Target, a metal-sensing transcriptional repressor from Comamonadaceae (the sequence may be one domain of it): MSMVKDEAGKKALCDRLARVEGQLRGLQKLIQAEAESEKVAQQMTAARKALDKAFFALVATLIAEGQVDSDEVAALLLRFA
Starting binder, an antibody Fv with heavy-chain and light-chain variable domains: VH: QVQLVQSGAEVKKPGSSVKVSCKASGGTSSQPLISWVRQAPGQGLEWMGWILVVVDYANYAQKFQGRVIITADESSNTAYMELNSLKSEDTAVYYCAKMVVYRGYIGGKPVIRIDFIWGQGTMVTVSS VL: DIVLTQTPLSLPVSLGDQASISCRSSQSVVYSNGKSLLHWYLQKPGQSPKLLIYKVSNLASGVPDRFSGSGSGTDFTLKISRVEAEDLGVYFCSQEGVGMRYTFGAGTKLELK

Modelled complex:
């Protein structure tokens, strides 16, 4: 199985994940503060979309590094997207 | 069911630019990967590049690097190919194609199947 | 760059004939893990290309079993066991290289005598 090797690629991907981490921490605080359920749902949706983008960024990085071909991309999309 | 509809034919002068659109309709939502391929009159096919729409990541053929820009607008399910500094040899039909991925079976085991759905083509004529 | 050479460039046939089209690469197609990412497309008159065979020998959805593909290394073949009118058009081979970068053969026109 393929892995991200470039330090720039790793940093960019980890930066996206760090943003999602911050969003999740903020979401926990909203729940503890008894925020309105619509606001919690909106923020949860934003975090989920950000994580989806991180997944596609991983795919793009693997392609850019020559780690995957179209057959392998198709498999990733069917299994995890 | 998925259809790709491209913008109409264009006539351009050398040195100008063209931007061709490719809108997906009729299928389930996402367009993860859109390719652009051209075909000069009476000639074969030539890959120009593709874009991974969700993250706006494009990859280009060496021949077109620096002259082609492939973009997408996820909200409208539309991809674009812009070719700059046009020359007469850029006269061609320009196609977009979408990779479609689905499950198939061989001997009861699941396998990954790929198809490509192509747009109708956009004729770009470059003449003085 | 990998060059794909198709032969013949024109293949006149009668309906019912067997047809065979060759695609030769200038060097072994570069694949991770030993795959051959060589595909065949059919472009009918006035239409866009359509995937016919992917990964050497796998028929795309809806493609009749009179079509077959074979080959390895640098030599690949598409065969039609009995040509029908809807098979007429131009056949292209293509290959995918490292980083999902593509090239195409020049095409073989299958046409009536």
């Amino acid at each position: 199985m393929s892995m991200v090797k470039d330090e720039a690629g790793k940093k960019a991907l980890c930066d996206r994940l760090a943003r999602v981490e911050g969003q999740l921490r903020g979401l926990q605080k909203l729940i503890q503060a008894e925020a309105e359920s619509e606001k919690v749902a909106q923020q949860m949706t934003a975090a989920r979309k950000a994580l989806d983008k991180a997944f596609f960024a991983l795919v793009a990085t693997l392609i850019a590094e020559g780690q995957v071909d179209s057959d392998e991309v198709a498999a990733l999309l069917l299994r995890f997207a | 069911q998925v259809q790709l509809v491209q913008s109409g034919a264009e006539v351009k002068k050398p040195g100008s630019s063209v931007k061709v659109s490719c809108k997906a309709s009729g299928g389930t939502s996402s367009q993860p990967l859109i390719s652009w391929v051209r075909q000069a009159p009476g000639q074969g096919l030539e890959w120009m590049g593709w874009i991974l729409v969700v993250v706006d990541y494009a990859n280009y053929a060496q021949k077109f690097q620096g002259r082609v820009i492939i973009t997408a607008d996820e909200s409208s399910n539309t991809a674009y190919m812009e070719l700059n500094s046009l020359k007469s040899e850029d006269t061609a039909v320009y196609y977009c194609a979408k990779m479609v991925v689905y499950r198939g079976y061989i001997g009861g085991k699941p396998v990954i199947r790929i198809d490509f759905i192509w747009g109708q083509g956009t004729m770009v004529t470059v003449s003085s | 760059d990998i060059v794909l050479t198709q032969t013949p460039l024109s293949l006149p046939v009668s309906l019912g004939d067997q047809a065979s089209i060759s695609c030769r690469s200038s060097q072994s197609v570069v694949y991770s893990n030993g795959k051959s990412l060589l595909h065949w497309y059919l472009q009918k008159p006035g239409q866009s290309p359509k995937l016919l065979i992917y990964k050497v020998s796998n028929l795309a959805s809806g493609v009749p079993d009179r079509f077959s593909g074979s080959g390895s290394g640098t030599d690949f073949t598409l065969k039609i066991s009995r040509v029908e009118a809807e098979d007429l058009g131009v056949y292209f081979c293509s290959q995918e290289g490292v980083g999902m970068r593509y090239t195409f053969g020049a095409g073989t026109k299958l046409e009536l005598k």

Residues are numbered sequentially along each chain shown, not by an antibody scheme. The site on the target is mostly helical and has two characters. One part is apolar, with Phe56, Ala60, Ile63, Ala74, Ala75, Leu77 and Leu78, and the starting heavy-chain covers most of it. The other is polar and acidic, with Asp69, Ser70 and Asp71, and faces the light-chain: Lys35 and Lys55 form salt bridges there, and Glu96 hydrogen-bonds to Ser70. Both the structures and the effects on binding described here are computed, and none has been measured in an experiment. Each candidate is compared with the reference, the best design so far.

The first candidate carries heavy-chain p.Tyr102Leu/p.Ile114Val, both in CDR-H3. In the starting design Tyr102 only grazes the target's Leu78, while Ile114 rests against Ala74. If these substitutions are applied to the binder, binding is predicted to go up, and the candidate becomes the reference. Leu102 has no steady contact, and Val114 now lies against Ser70. Elsewhere, light-chain Met100 gains Val73, while heavy-chain Arg103 lets go of Leu78. These contacts don't clearly explain the gain, and the two substitutions are not separated.

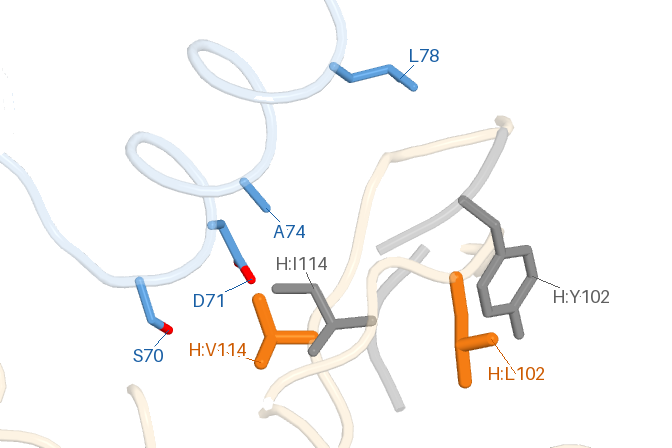
Close-up of heavy-chain p.Tyr102Leu/p.Ile114Val, with the old side chains gray, the new ones orange, and the target's Ser70, Asp71, Ala74 and Leu78 blue. Each close-up shows one of several predicted models, with close polar atoms joined by dashes; some don't hold up in repeat predictions, and the text doesn't count them.

The next candidate combines heavy-chain p.Val54Arg in CDR-H2 with light-chain p.Glu96Asp/p.Tyr102Asn in CDR-L3. In the reference, Val54 sits against the target's Lys53 and Phe56, Glu96 hydrogen-bonds to both the side chain and the backbone of Ser70, and light-chain Tyr102 brushes Ser70. In this variant, the modelled bond with the target is far weaker than in the reference, which stays as it was. Arg54 does form a salt bridge with the target's Asp52 and keeps Phe56, but Asp96 retains only the bond to the Ser70 side chain, and Asn102 touches nothing steadily. The salt bridge from light-chain Lys35 to Asp69 also disappears. A likely contributor is that Asp, one carbon shorter than Glu, reaches Ser70 less fully.

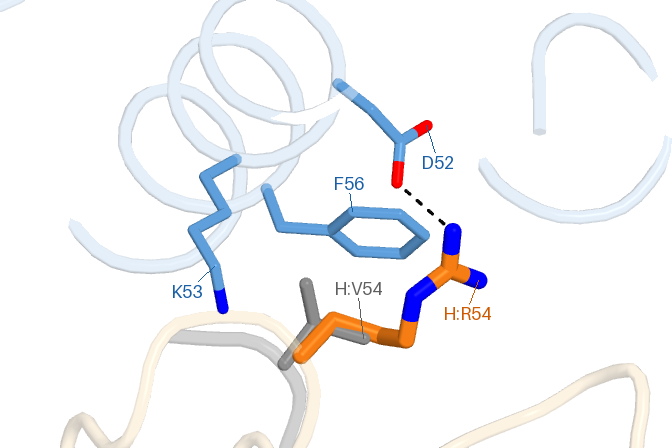
Close-up of heavy-chain p.Val54Arg with the target's Asp52, Lys53 and Phe56.

Heavy-chain p.Ser30Leu/p.Leu102Tyr changes CDR-H1 and puts the starting Tyr back in CDR-H3. Neither Ser30 nor Leu102 has a steady contact in the reference. It is this variant whose binding to the target is assessed here, and that binding is predicted to be about on par with the reference, which is kept. Leu30 and Tyr102 don't hold the target either, which probably explains the small effect. The only contact lost is the one between light-chain Met100 and Val73.

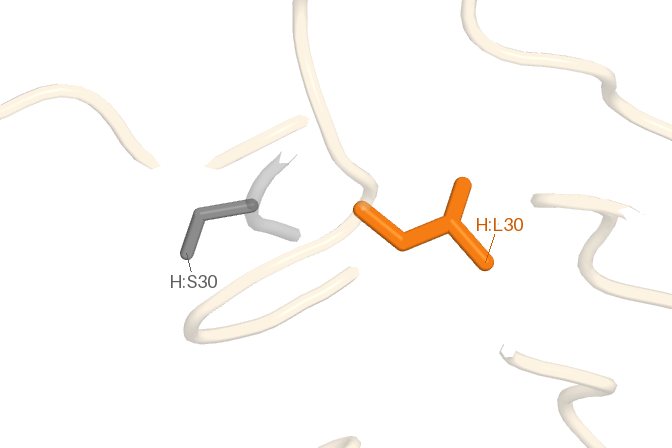
Close-up of heavy-chain p.Ser30Leu, the old binder laid onto the new pose, with no target residue close enough to be drawn.

Three CDR-H3 substitutions come together in heavy-chain p.Met99Phe/p.Val101Pro/p.Arg103Tyr. In the reference, Met99 skims Val73 and Leu77, Val101 lies against Ala74, and Arg103 has no steady contact. This form of the binder is predicted to grip the target more tightly, and it becomes the reference. Phe99 now meets Ser70, Val73, Ala74 and Leu77, Pro101 covers Ala74, Leu77 and Leu78, and Tyr103 reaches Leu78. The probable reason is that the loop now offers more apolar and aromatic surface to an apolar stretch of helix. The share of each substitution is unknown.

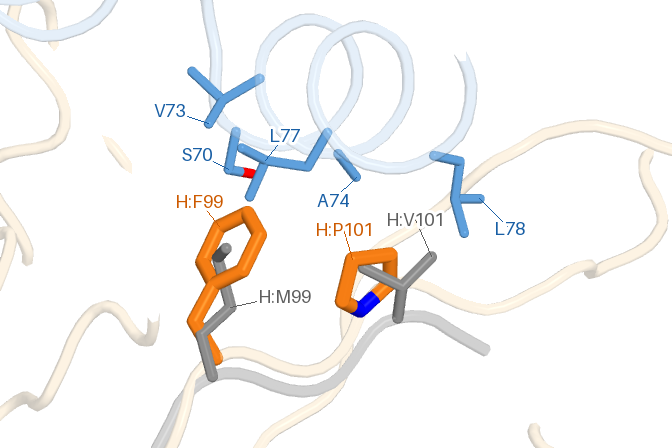
Close-up of heavy-chain p.Met99Phe/p.Val101Pro with the target's Ser70, Val73, Ala74, Leu77 and Leu78.

Heavy-chain p.Trp50Ile/p.Ile112Asn alters CDR-H2 and CDR-H3. Trp50 rests on the target's Ile63, and Ile112 on Ala74, Ala75 and Leu78. With both introduced, the computed affinity of the binder for the target falls sharply, and the reference is unchanged. Ile50 has no steady contact, and Asn112 only grazes Asp71 and Ala75. Nearby, Leu52 loses Phe56 and Phe99 loses Val73. Ile is much smaller than Trp, so it probably leaves Ile63 uncovered, but the pair doesn't show which substitution costs more.

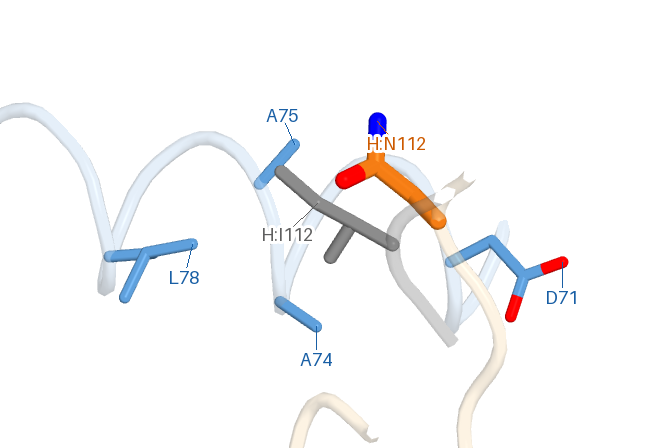
Close-up of heavy-chain p.Ile112Asn with the target's Asp71, Ala74, Ala75 and Leu78.

Heavy-chain p.Ser30Leu returns, now joined by light-chain p.Asn33Lys in CDR-L1. Ser30 still has no steady contact, while Asn33 hydrogen-bonds to the target's Asp69. Against the target, this variant is predicted to perform about on par with the reference, which stays in place. Leu30 remains out of contact. Lys33 leaves Asp69 and forms a salt bridge with Glu72 instead, as suits a positive side chain beside an acidic one. The new bond may simply make up for the old, with small losses at heavy-chain Leu52 and Phe99.

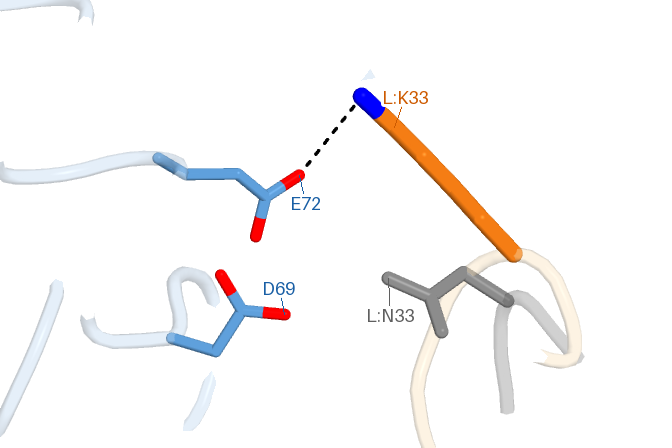
Close-up of light-chain p.Asn33Lys with the target's Asp69 and Glu72.

Light-chain p.Tyr31Ser/p.Glu96Tyr touches CDR-L1 and CDR-L3. Tyr31 lies against the target's Asp69, and Glu96 hydrogen-bonds to the side chain and backbone of Ser70. If these substitutions are applied to the binder, binding is predicted to go down, so neither is carried forward. Ser31 and Tyr96 make only passing contact with Asp69 and Ser70, and the Lys35 salt bridge to Asp69 is lost as well. Heavy-chain Glu74, in the framework, gains a salt bridge with Lys53. The loss of Glu96's hydrogen bonds is a plausible cause, though Tyr31 changes at the same time.

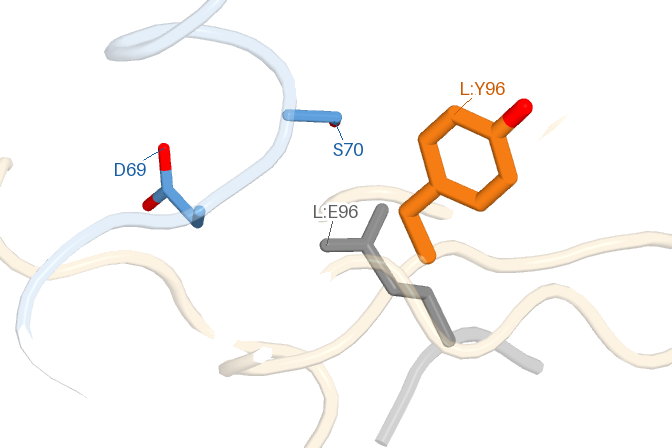
Close-up of light-chain p.Glu96Tyr with the target's Asp69 and Ser70.

Heavy-chain p.Val114Lys in CDR-H3 is paired with light-chain p.Lys35Gly in CDR-L1. Val114 rests against the target's Ser70, and Lys35 forms a salt bridge with Asp69. In this variant, the bond with the target is predicted to be about as strong as in the reference, which is retained. Lys114 keeps Ser70, adds a hydrogen bond to it, and bonds to Asp71 through its own backbone. Gly35 has no steady contact. The new polar contacts may offset the missing salt bridge, so the result doesn't show that either substitution is neutral alone.

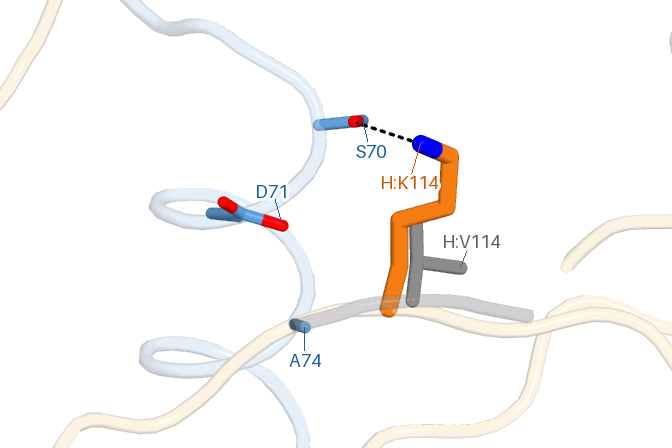
Close-up of heavy-chain p.Val114Lys with the target's Ser70, Asp71 and Ala74.

Heavy-chain p.Leu52Tyr/p.Ile112Asn revisits position 112 alongside a CDR-H2 change. Leu52 touches the target's Phe56, Val59 and Ala60, and Ile112 touches Ala74, Ala75 and Leu78. It is this variant whose binding to the target is assessed here, and that binding is predicted to be weaker than the reference's, which remains. Both new residues keep the same neighbors, and Glu74 gains its salt bridge with Lys53, so the contacts alone don't account for the loss. Polar Asn is, however, probably a poorer match than Ile for alanines and a leucine.

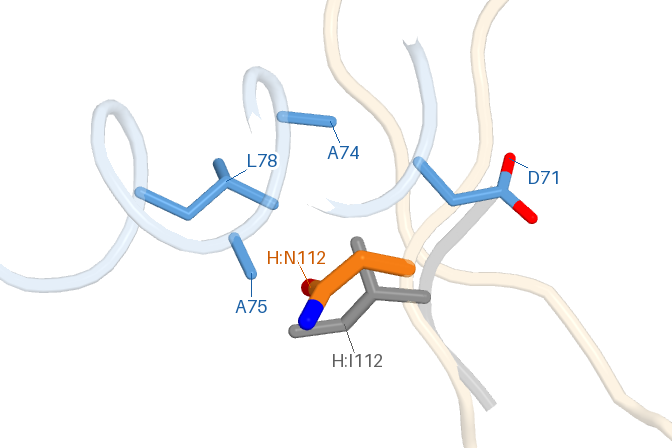
Close-up of heavy-chain p.Ile112Asn with the target's Asp71, Ala74, Ala75 and Leu78.

Heavy-chain p.Ile112Leu comes with light-chain p.Lys35Arg. Ile112 has the same three apolar neighbors as before, and Lys35 its salt bridge with the target's Asp69. This form of the binder is predicted to grip the target less tightly, and the reference holds. Leu112 keeps all three neighbors, and Arg35 forms salt bridges with both Asp69 and Asp71. Nothing in these contacts explains the loss: an extra salt bridge doesn't guarantee a better prediction.

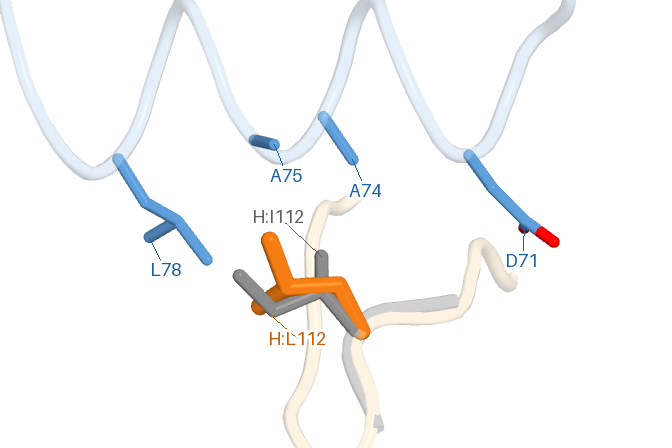
Close-up of heavy-chain p.Ile112Leu with the target's Asp71, Ala74, Ala75 and Leu78.

Heavy-chain p.Leu52Tyr/p.Arg113Lys tests Tyr52 in other company. Leu52 again covers the target's Phe56, Val59 and Ala60, while Arg113, in CDR-H3, skims Asp71 and Ala74. With both introduced, the predicted affinity of the binder for the target falls, and the reference stands. Tyr52 keeps the three neighbors of Leu52, and Lys113 grazes only Ala74. Tyr is bulkier than Leu but touches nothing new, so its extra size may be hard to accommodate.

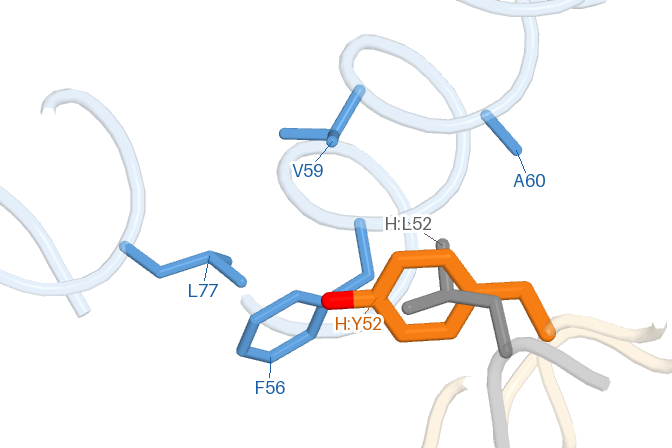
Close-up of heavy-chain p.Leu52Tyr with the target's Phe56, Val59, Ala60 and Leu77.

Heavy-chain p.Leu52Asp/p.Val114Ile places an acidic residue in CDR-H2 and restores the starting Ile in CDR-H3. Leu52 lies against the target's Phe56, Val59 and Ala60, and Val114 against Ser70. Against the target, this variant is predicted to perform better than the reference, and it takes that place. Asp52 keeps only Ala60, and Ile114 merely grazes its surroundings. Other heavy-chain residues move in: Pro32 meets Phe56, Leu33 meets Ile63, and Trp50 adds Ala60. The smaller Asp may leave room for these neighbors, but Ile114 arrives with it.

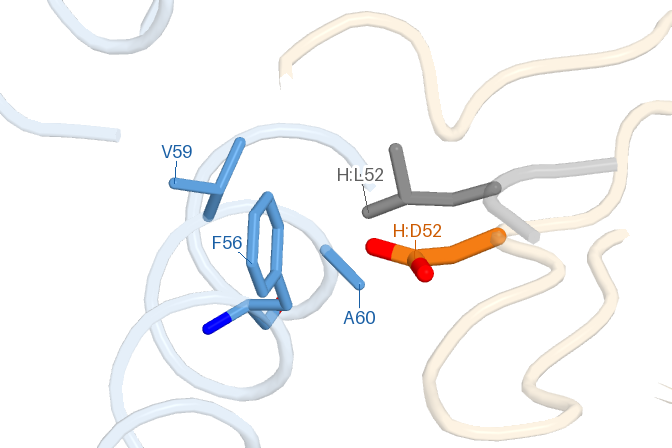
Close-up of heavy-chain p.Leu52Asp with the target's Phe56, Val59 and Ala60.

Heavy-chain p.Leu33Phe in CDR-H1 is combined with light-chain p.Met100Glu in CDR-L3. Leu33 touches the target's Ile63, and Met100 touches Ile63, Ser70 and Val73. If these substitutions are applied to the binder, binding is predicted to go down by a large margin, and the reference is kept. Phe33 actually gains Val59, Ala60 and Leu77, while Glu100 holds only Ile63. A charged Glu among apolar neighbors is a likely burden, though the effect of Phe33 is not isolated.

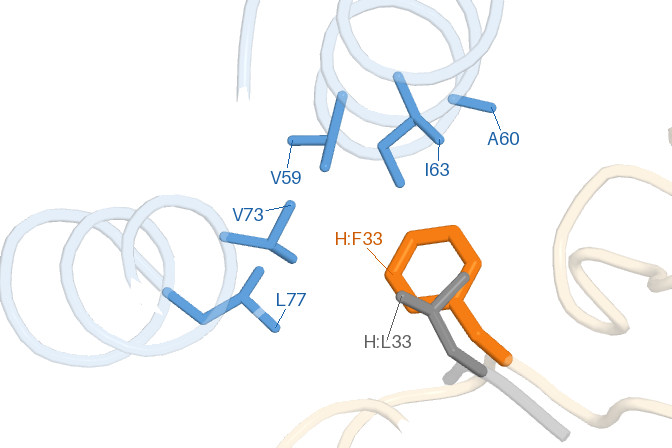
Close-up of heavy-chain p.Leu33Phe with the target's Val59, Ala60, Ile63, Val73 and Leu77.

Heavy-chain p.Tyr57Val in CDR-H2 joins light-chain p.Lys55Asn in CDR-L2. Tyr57 rests on the target's Ala60 and Ala64, and Lys55 forms a salt bridge with Asp71. In this variant, the modelled bond with the target is weaker than in the reference, which is unchanged. Val57 has no steady contact, and Asn55 hydrogen-bonds to Asp71. Since Asn is uncharged, it can't replace the salt bridge, which probably adds to the loss of Tyr57's contacts.

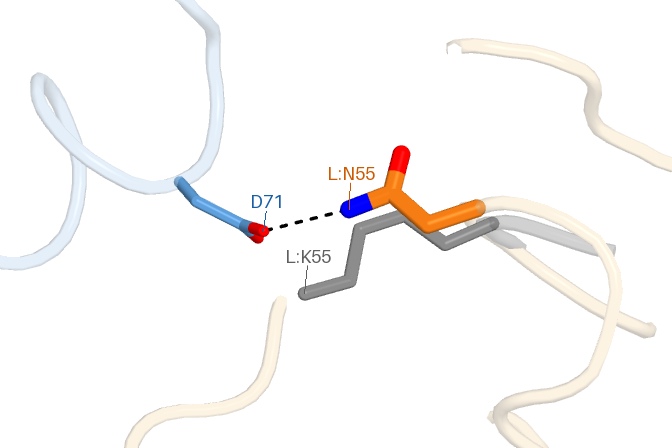
Close-up of light-chain p.Lys55Asn with the target's Asp71.

Heavy-chain p.Ser30Leu/p.Asp52Leu and light-chain p.Ser36Asp span CDR-H1, CDR-H2 and CDR-L1. Ser30 now rests on the target's Leu77, Asp52 sits on Ala60, and Ser36 touches nothing steadily. It is this variant whose binding to the target is assessed here, and that binding is predicted to be weaker than the reference's, so none of the three is adopted. Leu30 and Asp36 have no steady contact, and Leu52 meets Val59 and Ala60. The contacts of Pro32 with Phe56, Leu33 with Ile63 and Trp50 with Ala60, which came with Asp52, vanish again. This suggests that Asp52 favors that arrangement, without proving it.

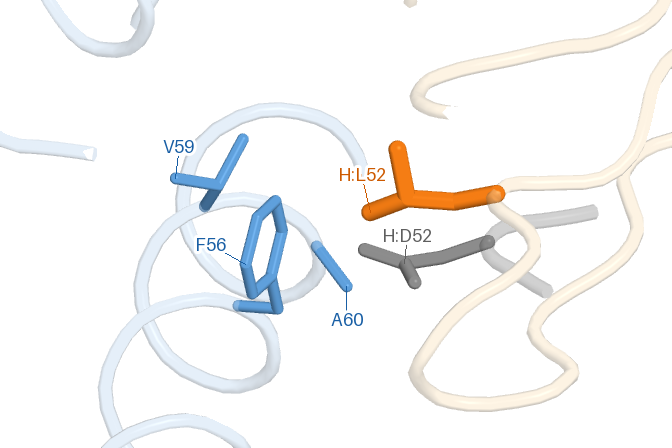
Close-up of heavy-chain p.Asp52Leu with the target's Phe56, Val59 and Ala60.

The overall best is therefore the candidate with heavy-chain Asp52 and Ile114. It differs from the start by five heavy-chain substitutions, p.Leu52Asp/p.Met99Phe/p.Val101Pro/p.Tyr102Leu/p.Arg103Tyr, and its predicted binding is far stronger.

Final binder, heavy-chain and light-chain: VH: QVQLVQSGAEVKKPGSSVKVSCKASGGTSSQPLISWVRQAPGQGLEWMGWIDVVVDYANYAQKFQGRVIITADESSNTAYMELNSLKSEDTAVYYCAKFVPLYGYIGGKPVIRIDFIWGQGTMVTVSS VL: DIVLTQTPLSLPVSLGDQASISCRSSQSVVYSNGKSLLHWYLQKPGQSPKLLIYKVSNLASGVPDRFSGSGSGTDFTLKISRVEAEDLGVYFCSQEGVGMRYTFGAGTKLELK

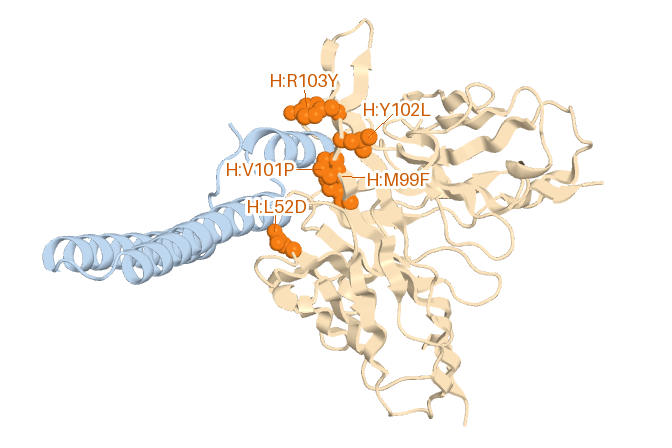
The whole final complex, with the target pale blue, the binder pale orange, and the side chains that differ from the start shown as orange spheres.

For this target, the predictions favor an apolar, partly aromatic heavy-chain against the helices and a polar, positively charged light-chain beside the acidic patch. In CDR-H3, Phe99, Pro101 and Tyr103 cover the stretch from Ser70 to Leu78, though they are only tested together. Ile suits position 112: Asn twice and Leu once accompany weaker predictions, always alongside another change. In CDR-H2, Trp50 and Tyr57 are best left large, and Asp52 is preferred to Leu or Tyr, with some doubt because of its companions.

On the light-chain, Glu96 appears to matter for Ser70, as both Asp and Tyr lose hydrogen bonds there, and Lys55 suits Asp71. Lys35 also pairs with the acidic patch, but its importance is less clear, since a variant with Gly there holds level. Met100 is a safer choice than Glu. Heavy-chain positions 102 and 114 seem more tolerant. What the predictions advise against is shrinking the large CDR-H2 side chains, placing polar or charged groups among apolar neighbors, and counting on a new salt bridge to rescue a design, as Arg54 and Arg35 both show.